# Side-chain changes in a nanobody against EFM4

The target is protein-lysine N-methyltransferase EFM4 from Microbotryomycetes: MADLAASGDAPELGAPLPPSRLGTQDHWNSVYEREVKMFNEIGDEGEVWFGEDSAQDMVEWAEEHFPHLDGRILDLGTGNGQLLFAFSAAGYTSLTGVDYSPLSIQLAESVLAARLASDEHTVSSPPPSFFTADILDVALGETVPHVTDSEEKWDLVTDKGTYDAVCLSDEVRQGRNLRELYVESVSKLLQPGGLFLITSCNWTQAELEKAFVTPASGLSVHSHVPRASFQFGGSTGSSITTVAFEKQ

The starting binder is a 124-residue nanobody: QVQLQESGGGLVQPGGSLRLSCAASGFTFKYAIMSWVRQAPGEGREWVSDISVDSDYKFYADSVKGRFTIARDNVKNTLYLLMDSLKSDDTAVYYCAREKIIPGANFDGGFDHWGQGTQVTVSS

This is the structural model for those sequences.
Amino acid sequence: MADLAASGDAPELGAPLPPSRLGTQDHWNSVYEREVKMFNEIGDEGEVWFGEDSAQDMVEWAEEHFPHLDGRILDLGTGNGQLLFAFSAAGYTSLTGVDYSPLSIQLAESVLAARLASDEHTVSSPPPSFFTADILDVALGETVPHVTDSEEKWDLVTDKGTYDAVCLSDEVRQGRNLRELYVESVSKLLQPGGLFLITSCNWTQAELEKAFVTPASGLSVHSHVPRASFQFGGSTGSSITTVAFEKQ
Amino acid sequence: QVQLQESGGGLVQPGGSLRLSCAASGFTFKYAIMSWVRQAPGEGREWVSDISVDSDYKFYADSVKGRFTIARDNVKNTLYLLMDSLKSDDTAVYYCAREKIIPGANFDGGFDHWGQGTQVTVSS
Repeated sequence: MADLAASGDAPELGAPLPPSRLGTQDHWNSVYEREVKMFNEIGDEGEVWFGEDSAQDMVEWAEEHFPHLDGRILDLGTGNGQLLFAFSAAGYTSLTGVDYSPLSIQLAESVLAARLASDEHTVSSPPPSFFTADILDVALGETVPHVTDSEEKWDLVTDKGTYDAVCLSDEVRQGRNLRELYVESVSKLLQPGGLFLITSCNWTQAELEKAFVTPASGLSVHSHVPRASFQFGGSTGSSITTVAFEKQ
Repeated sequence: QVQLQESGGGLVQPGGSLRLSCAASGFTFKYAIMSWVRQAPGEGREWVSDISVDSDYKFYADSVKGRFTIARDNVKNTLYLLMDSLKSDDTAVYYCAREKIIPGANFDGGFDHWGQGTQVTVSS
């Protein structure tokens, strides 16, 4: 579609998305009600956001660019915990996941307990820890238990789809939209030299760079995951972007 | 094969009531978040209501809050929409839809399958 050129004025890169129910906590609670039900009834650990390949691509990036197996890793919007289980299987030993939905954390802990009881999965020692937390409170100056109460900040912060969901909210806190609070929270969570790795389905690399690289954030572009696109049926439907940023 | 079949539409006077049903087959209904969506003549599709798998969470568009009630029967694999206090603006084709489990980059209302629709006409 040639709408940008035809309009006479190009829309600003990274303009806000229209709000939707997908940006609300109530919607995500209903999603995790389903996931908990499926796990309890048939042992289904839930969906891997953007598929197993995307989680594995993030782990492979980390094996190359973040080989410190004892580095402190925080996963934002961890959901059913599957990204951290992939990091755990790869040998990372300092793994913390947070989500603002208590149901998602209940699910992640139940999946962890089942994996620890089984010999079918490799789980690091110590295993991942999961906590209910709203990391937007970091930008608002709050102490967030298990997230901001250590004397050290985080070495790697991961996001697989959480920024996408945050950007679909029209909520405002203290006069600020949630996407601005999210970027500030990420910046405050990172050690100098720390890395932020994000996988998004709603934003291009250029849009993510514009959103996260600002004078206030202190972040710069570090790298991206080159992605071979495998299109079944020739559709150009899903496009997933993975970019890493470094805290200066 | 996923099949969703709506029924219960018809012609009704303003202030009247209708109960829509959606029979589901070809998937495990009790594990799906289900929705009603409508399309008025000459307009795009408008989300109406969602219900979670155990009915603990029910959501409504502002335009229908207090007038419409969503429900499901997981034994009969049936989704319902009870519509009260109908207005002419409620005239539309009503679709039963299944929510995508994971929203993707091509967000199109968050649904991966739709029924054929049932016509509701509210006229005096």

The site centres on a helical stretch of the target from Asp26 to Glu41, whose many charged side chains face the binder's CDR1 and CDR2 loops. CDR3 reaches target Arg21 and Trp49. Numbering is sequential along each chain and follows no antibody scheme.

Every structure and effect reported here is computed, not measured. Each variant is compared with the parent sequence, meaning the best design so far.

## 1. Tyr31Arg and Ser52Arg

With Tyr31Arg and Ser52Arg, the predicted interface is likely worse than that of the parent sequence. Binder Tyr31 (CDR1) and Ser52 (CDR2) originally hydrogen-bond to target Glu41 and Glu33, respectively. Arginine might seem suited to these acids, but the variant cannot be placed reliably, so its contacts are unknown.

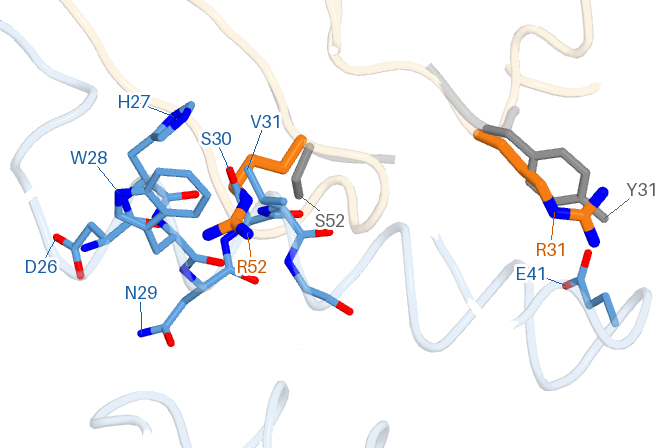
Tyr31Arg and Ser52Arg overlaid on the parent pose near target Ser30 and Glu41, with old side chains gray, new ones orange and target residues blue. In every panel, a dashed line is a polar contact in that particular model; the discussion ignores those that don't recur across predictions.

## 2. Tyr31Met and Ala105Arg

The Tyr31Met, Ala105Arg variant is predicted to lower affinity. In the parent, Tyr31 lies against target Lys37 and Met38, while Ala105 (CDR3) grazes target Cys201. The new binding geometry is uncertain, and either the lost ring or the added bulk could be responsible.

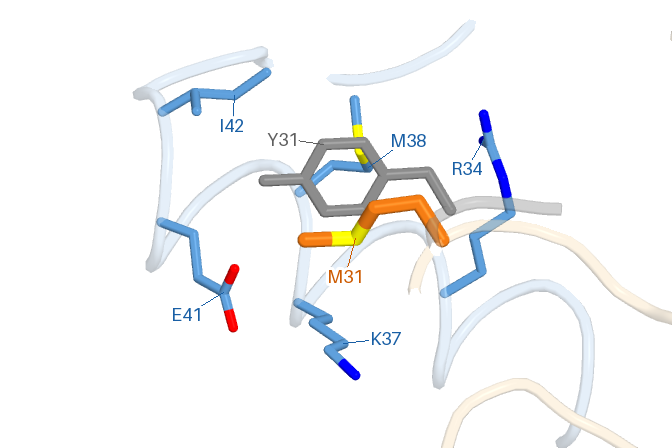
Tyr31Met beside target Lys37, Met38 and Glu41.

## 3. Phe107Tyr

With Phe107Tyr, the nanobody is expected to bind much like the parent sequence. This CDR3 ring goes from brushing target Leu22 to resting against Leu17 and Leu168. The added contact brings no clear benefit, and Phe107 stays.

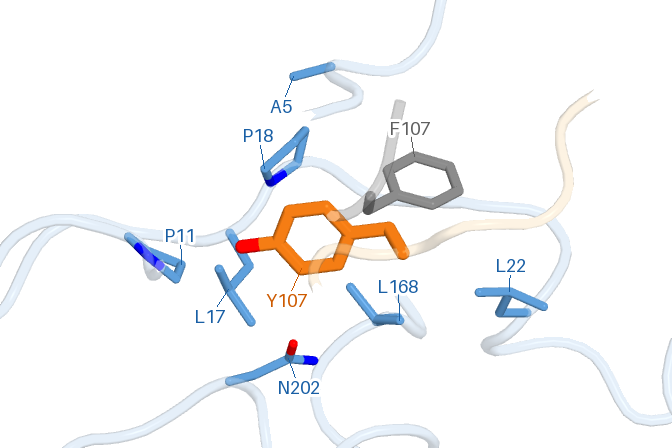
Phe107Tyr among target Leu17, Leu22 and Leu168.

## 4. Glu99Asp and Gly109Leu

By the model's reckoning, Glu99Asp with Gly109Leu makes a stronger binder, and both CDR3 changes carry forward. The shorter Asp99 keeps the salt bridge to target Arg21, while Leu109 just reaches target Ser238. Packing shifts elsewhere: binder Phe59 gains target His27, for example, and binder Ile102 loses target Glu47. Neither change can be credited alone.

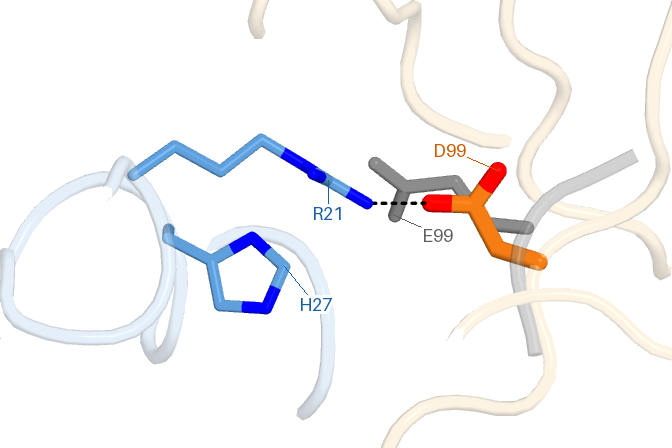
Glu99Asp beside target Arg21 and His27.

## 5. Ser52Lys and Ile101Val

The computed interface for Ser52Lys with Ile101Val is likely far worse than the parent's. Binder Ser52 previously bonds to target Glu33, and Ile101 (CDR3) meets target Val31. Lysine may be too long or valine too short, but no dependable pose distinguishes these possibilities.

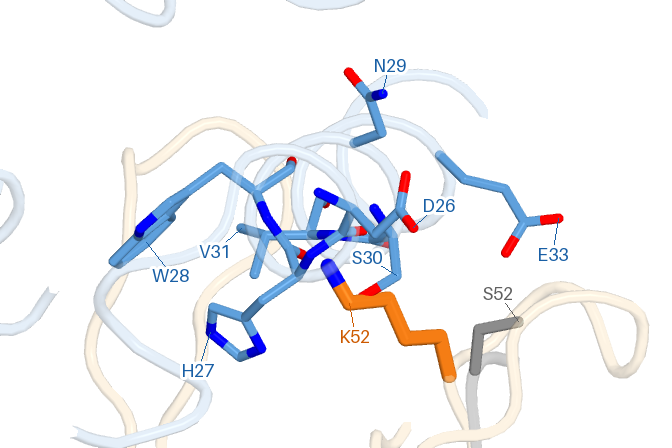
Ser52Lys overlaid on the parent pose near target Ser30 and Glu33.

## 6. Ser52Asn and Ala105Glu

Ser52Asn with Ala105Glu is modelled as sharply lowering affinity. Besides altering the serine that bonds to target Glu33, this variant puts a charge where alanine touches target Leu17. Either could be costly, although the new contacts remain unresolved.

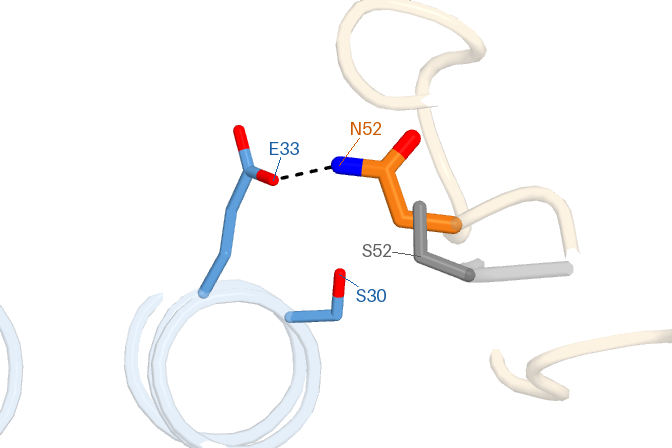
Ser52Asn beside target Ser30 and Glu33.

## 7. Gly104Ser

With Gly104Ser, the nanobody is predicted to bind more tightly, and the change joins the parent sequence. Both residues at this CDR3 position only skim target Leu22, Leu168, Cys201 and Asn202, so contacts do not explain the gain. Serine may make the loop less flexible.

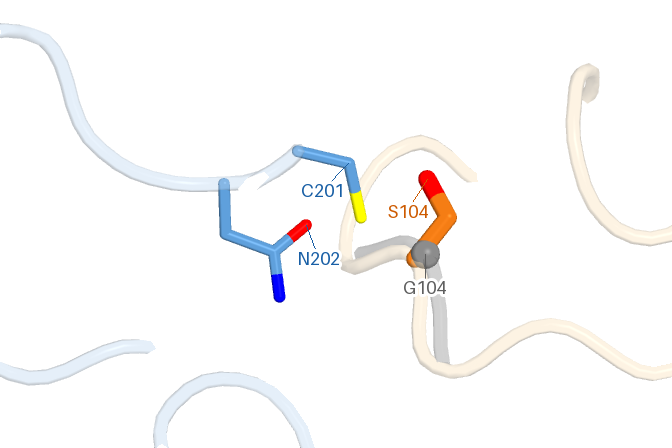
Gly104Ser near target Cys201 and Asn202.

## 8. Tyr31Phe

In the model, Tyr31Phe is about as good a binder as the parent sequence. Phenylalanine loses the hydrogen bond to target Glu41 but keeps the backbone bond to Arg34 and the packing against Lys37, Met38, Glu41 and Ile42. The ring therefore seems to matter more than its hydroxyl. Tyr31 is retained.

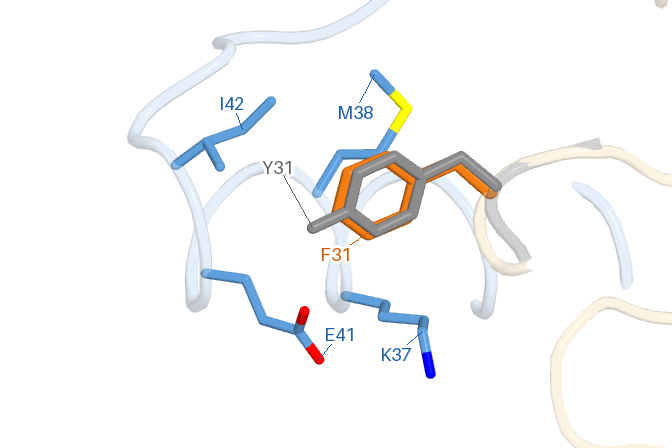
Tyr31Phe against target Lys37, Met38, Glu41 and Ile42.

## 9. Ile101Met and Gly110Leu

The predicted interface for Ile101Met with Gly110Leu is likely better than the parent's, and both changes are kept. Met101 still touches target Val31 but trades Arg34 for His27. Leu110, also in CDR3, meets target Leu22 where glycine has no steady partner, and binder Tyr57 gains target Asp26. Added hydrophobic burial plausibly helps, though the two contributions cannot be separated.

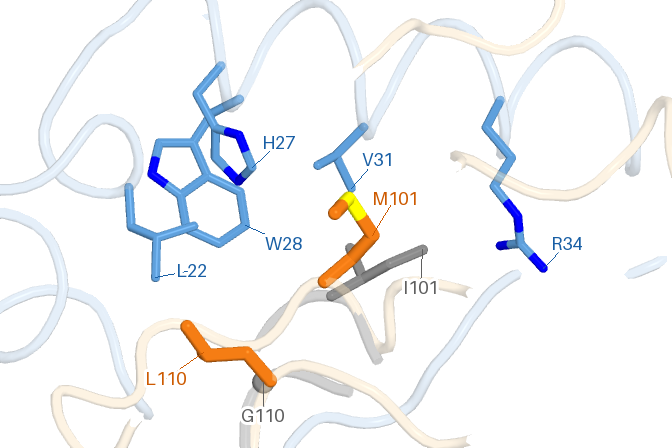
Ile101Met and Gly110Leu near target Leu22, His27 and Val31.

## 10. Asp54Gly and Tyr57Arg

Asp54Gly with Tyr57Arg is predicted to lower affinity greatly. In CDR2, Gly54 forfeits the salt bridge to target Lys37. Arg57 forms one with target Asp26 but gives up tyrosine's packing against Asn29 and Glu33. Binder Asp56 and Phe59 also lose contacts, and the new charge pair apparently cannot compensate.

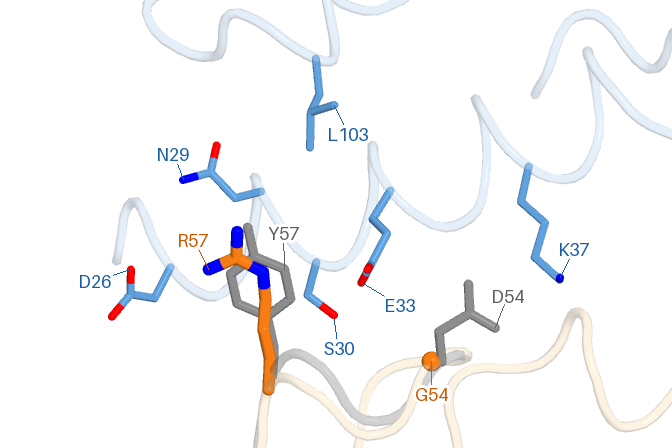
Asp54Gly and Tyr57Arg near target Asp26, Glu33 and Lys37.

## 11. Tyr57Asn and Pro103Leu

With Tyr57Asn and Pro103Leu, binding is expected to be far looser. Asn57 replaces broad helix packing with a hydrogen bond to target Glu33. Binder Leu103 (CDR3) stays against target Trp28 and Trp49 and adds Leu22 and Cys201, but loses the backbone bond to Asn202. Losing the aromatic ring, proline's rigidity or both may explain the drop.

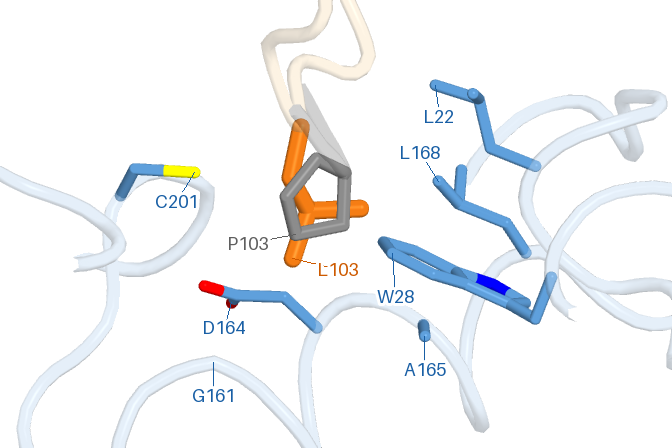
Pro103Leu among target Leu22, Trp28 and Asp164.

## 12. Tyr31Val and Phe59Ser

The model rates Tyr31Val with Phe59Ser a much weaker binder than the parent sequence. Binder Val31 no longer reaches target Glu41 or Ile42, and Ser59 (CDR2) abandons target Asp26, His27 and Ser30. Smaller side chains probably leave too much of the helical surface uncovered.

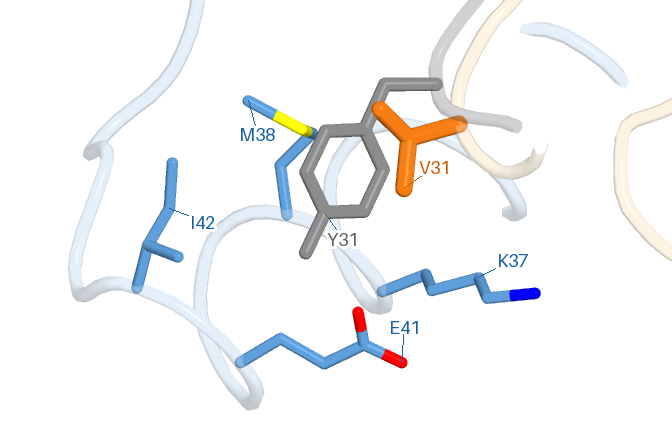
Tyr31Val near target Met38, Glu41 and Ile42.

## 13. Ala105Gln

For Ala105Gln, the computed interface is likely worse than the parent's. Glutamine keeps the backbone bond to target Asn202 and adds further bonding and packing there, but loses target Leu17. A small nonpolar residue seems preferable, consistent with the paired arginine and glutamate variants.

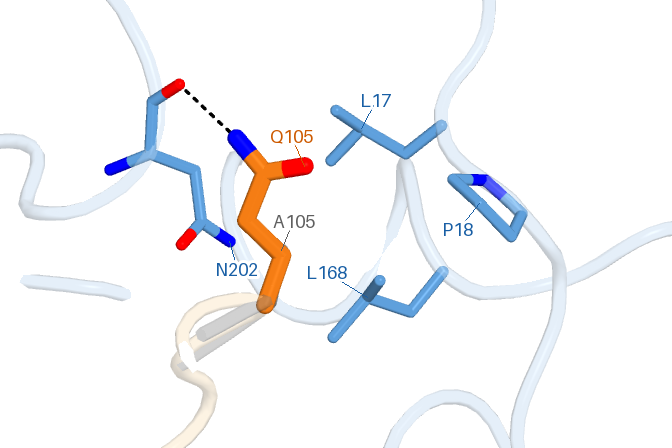
Ala105Gln near target Leu17 and Asn202.

## 14. Tyr31Lys

Tyr31Lys is modelled as strongly lowering affinity. Lysine touches target Met38 and Ile42 but loses the bonds to Arg34 and Glu41. The salt bridge from binder Lys30 to target Glu41 also disappears, as does the bond from binder Ser52 to target Glu33. The ring may therefore help seat the wider interface.

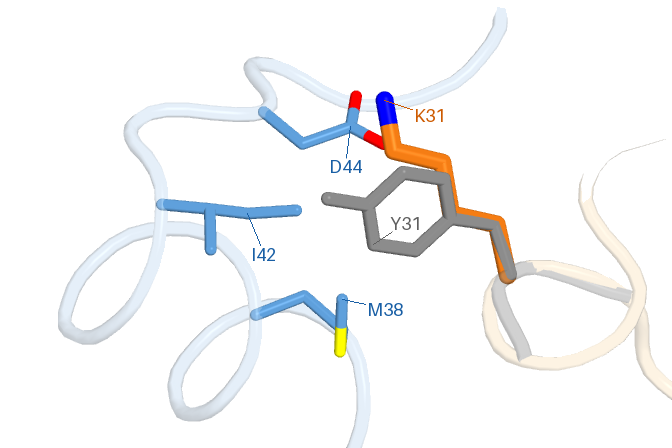
Tyr31Lys near target Met38 and Ile42, with the parent overlaid on the new pose.

## The resulting design

The best design combines Glu99Asp, Ile101Met, Gly104Ser, Gly109Leu and Gly110Leu, all in CDR3: QVQLQESGGGLVQPGGSLRLSCAASGFTFKYAIMSWVRQAPGEGREWVSDISVDSDYKFYADSVKGRFTIARDNVKNTLYLLMDSLKSDDTAVYYCARDKMIPSANFDLLFDHWGQGTQVTVSS

Its interface is confidently modelled, and its predicted binding is far better than that of the starting nanobody.

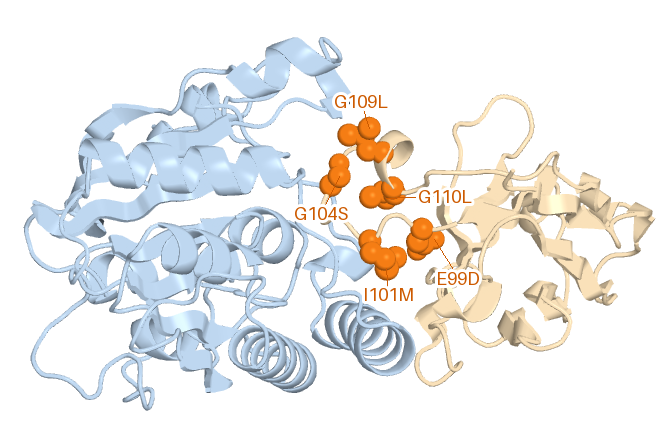
The final complex, with the target pale blue, the binder pale orange and changed side chains as orange spheres.

Along the target's helical stretch, the predictions favor an aromatic ring at binder position 31, either tyrosine or phenylalanine. Paired changes suggest also keeping binder Tyr57, Phe59 and the small, polar Ser52. Salt bridges link binder Lys30 to target Glu41, binder Asp54 to target Lys37, and binder Asp50 and Asp99 to target Arg21.

In CDR3, the predictions favor Ser104 and a small Ala105, with less direct support for Pro103 and for hydrophobic residues at 101, 109 and 110. They disfavor enlarging position 105 or trading the aromatic rings for small or charged side chains, even where a new hydrogen bond or salt bridge forms.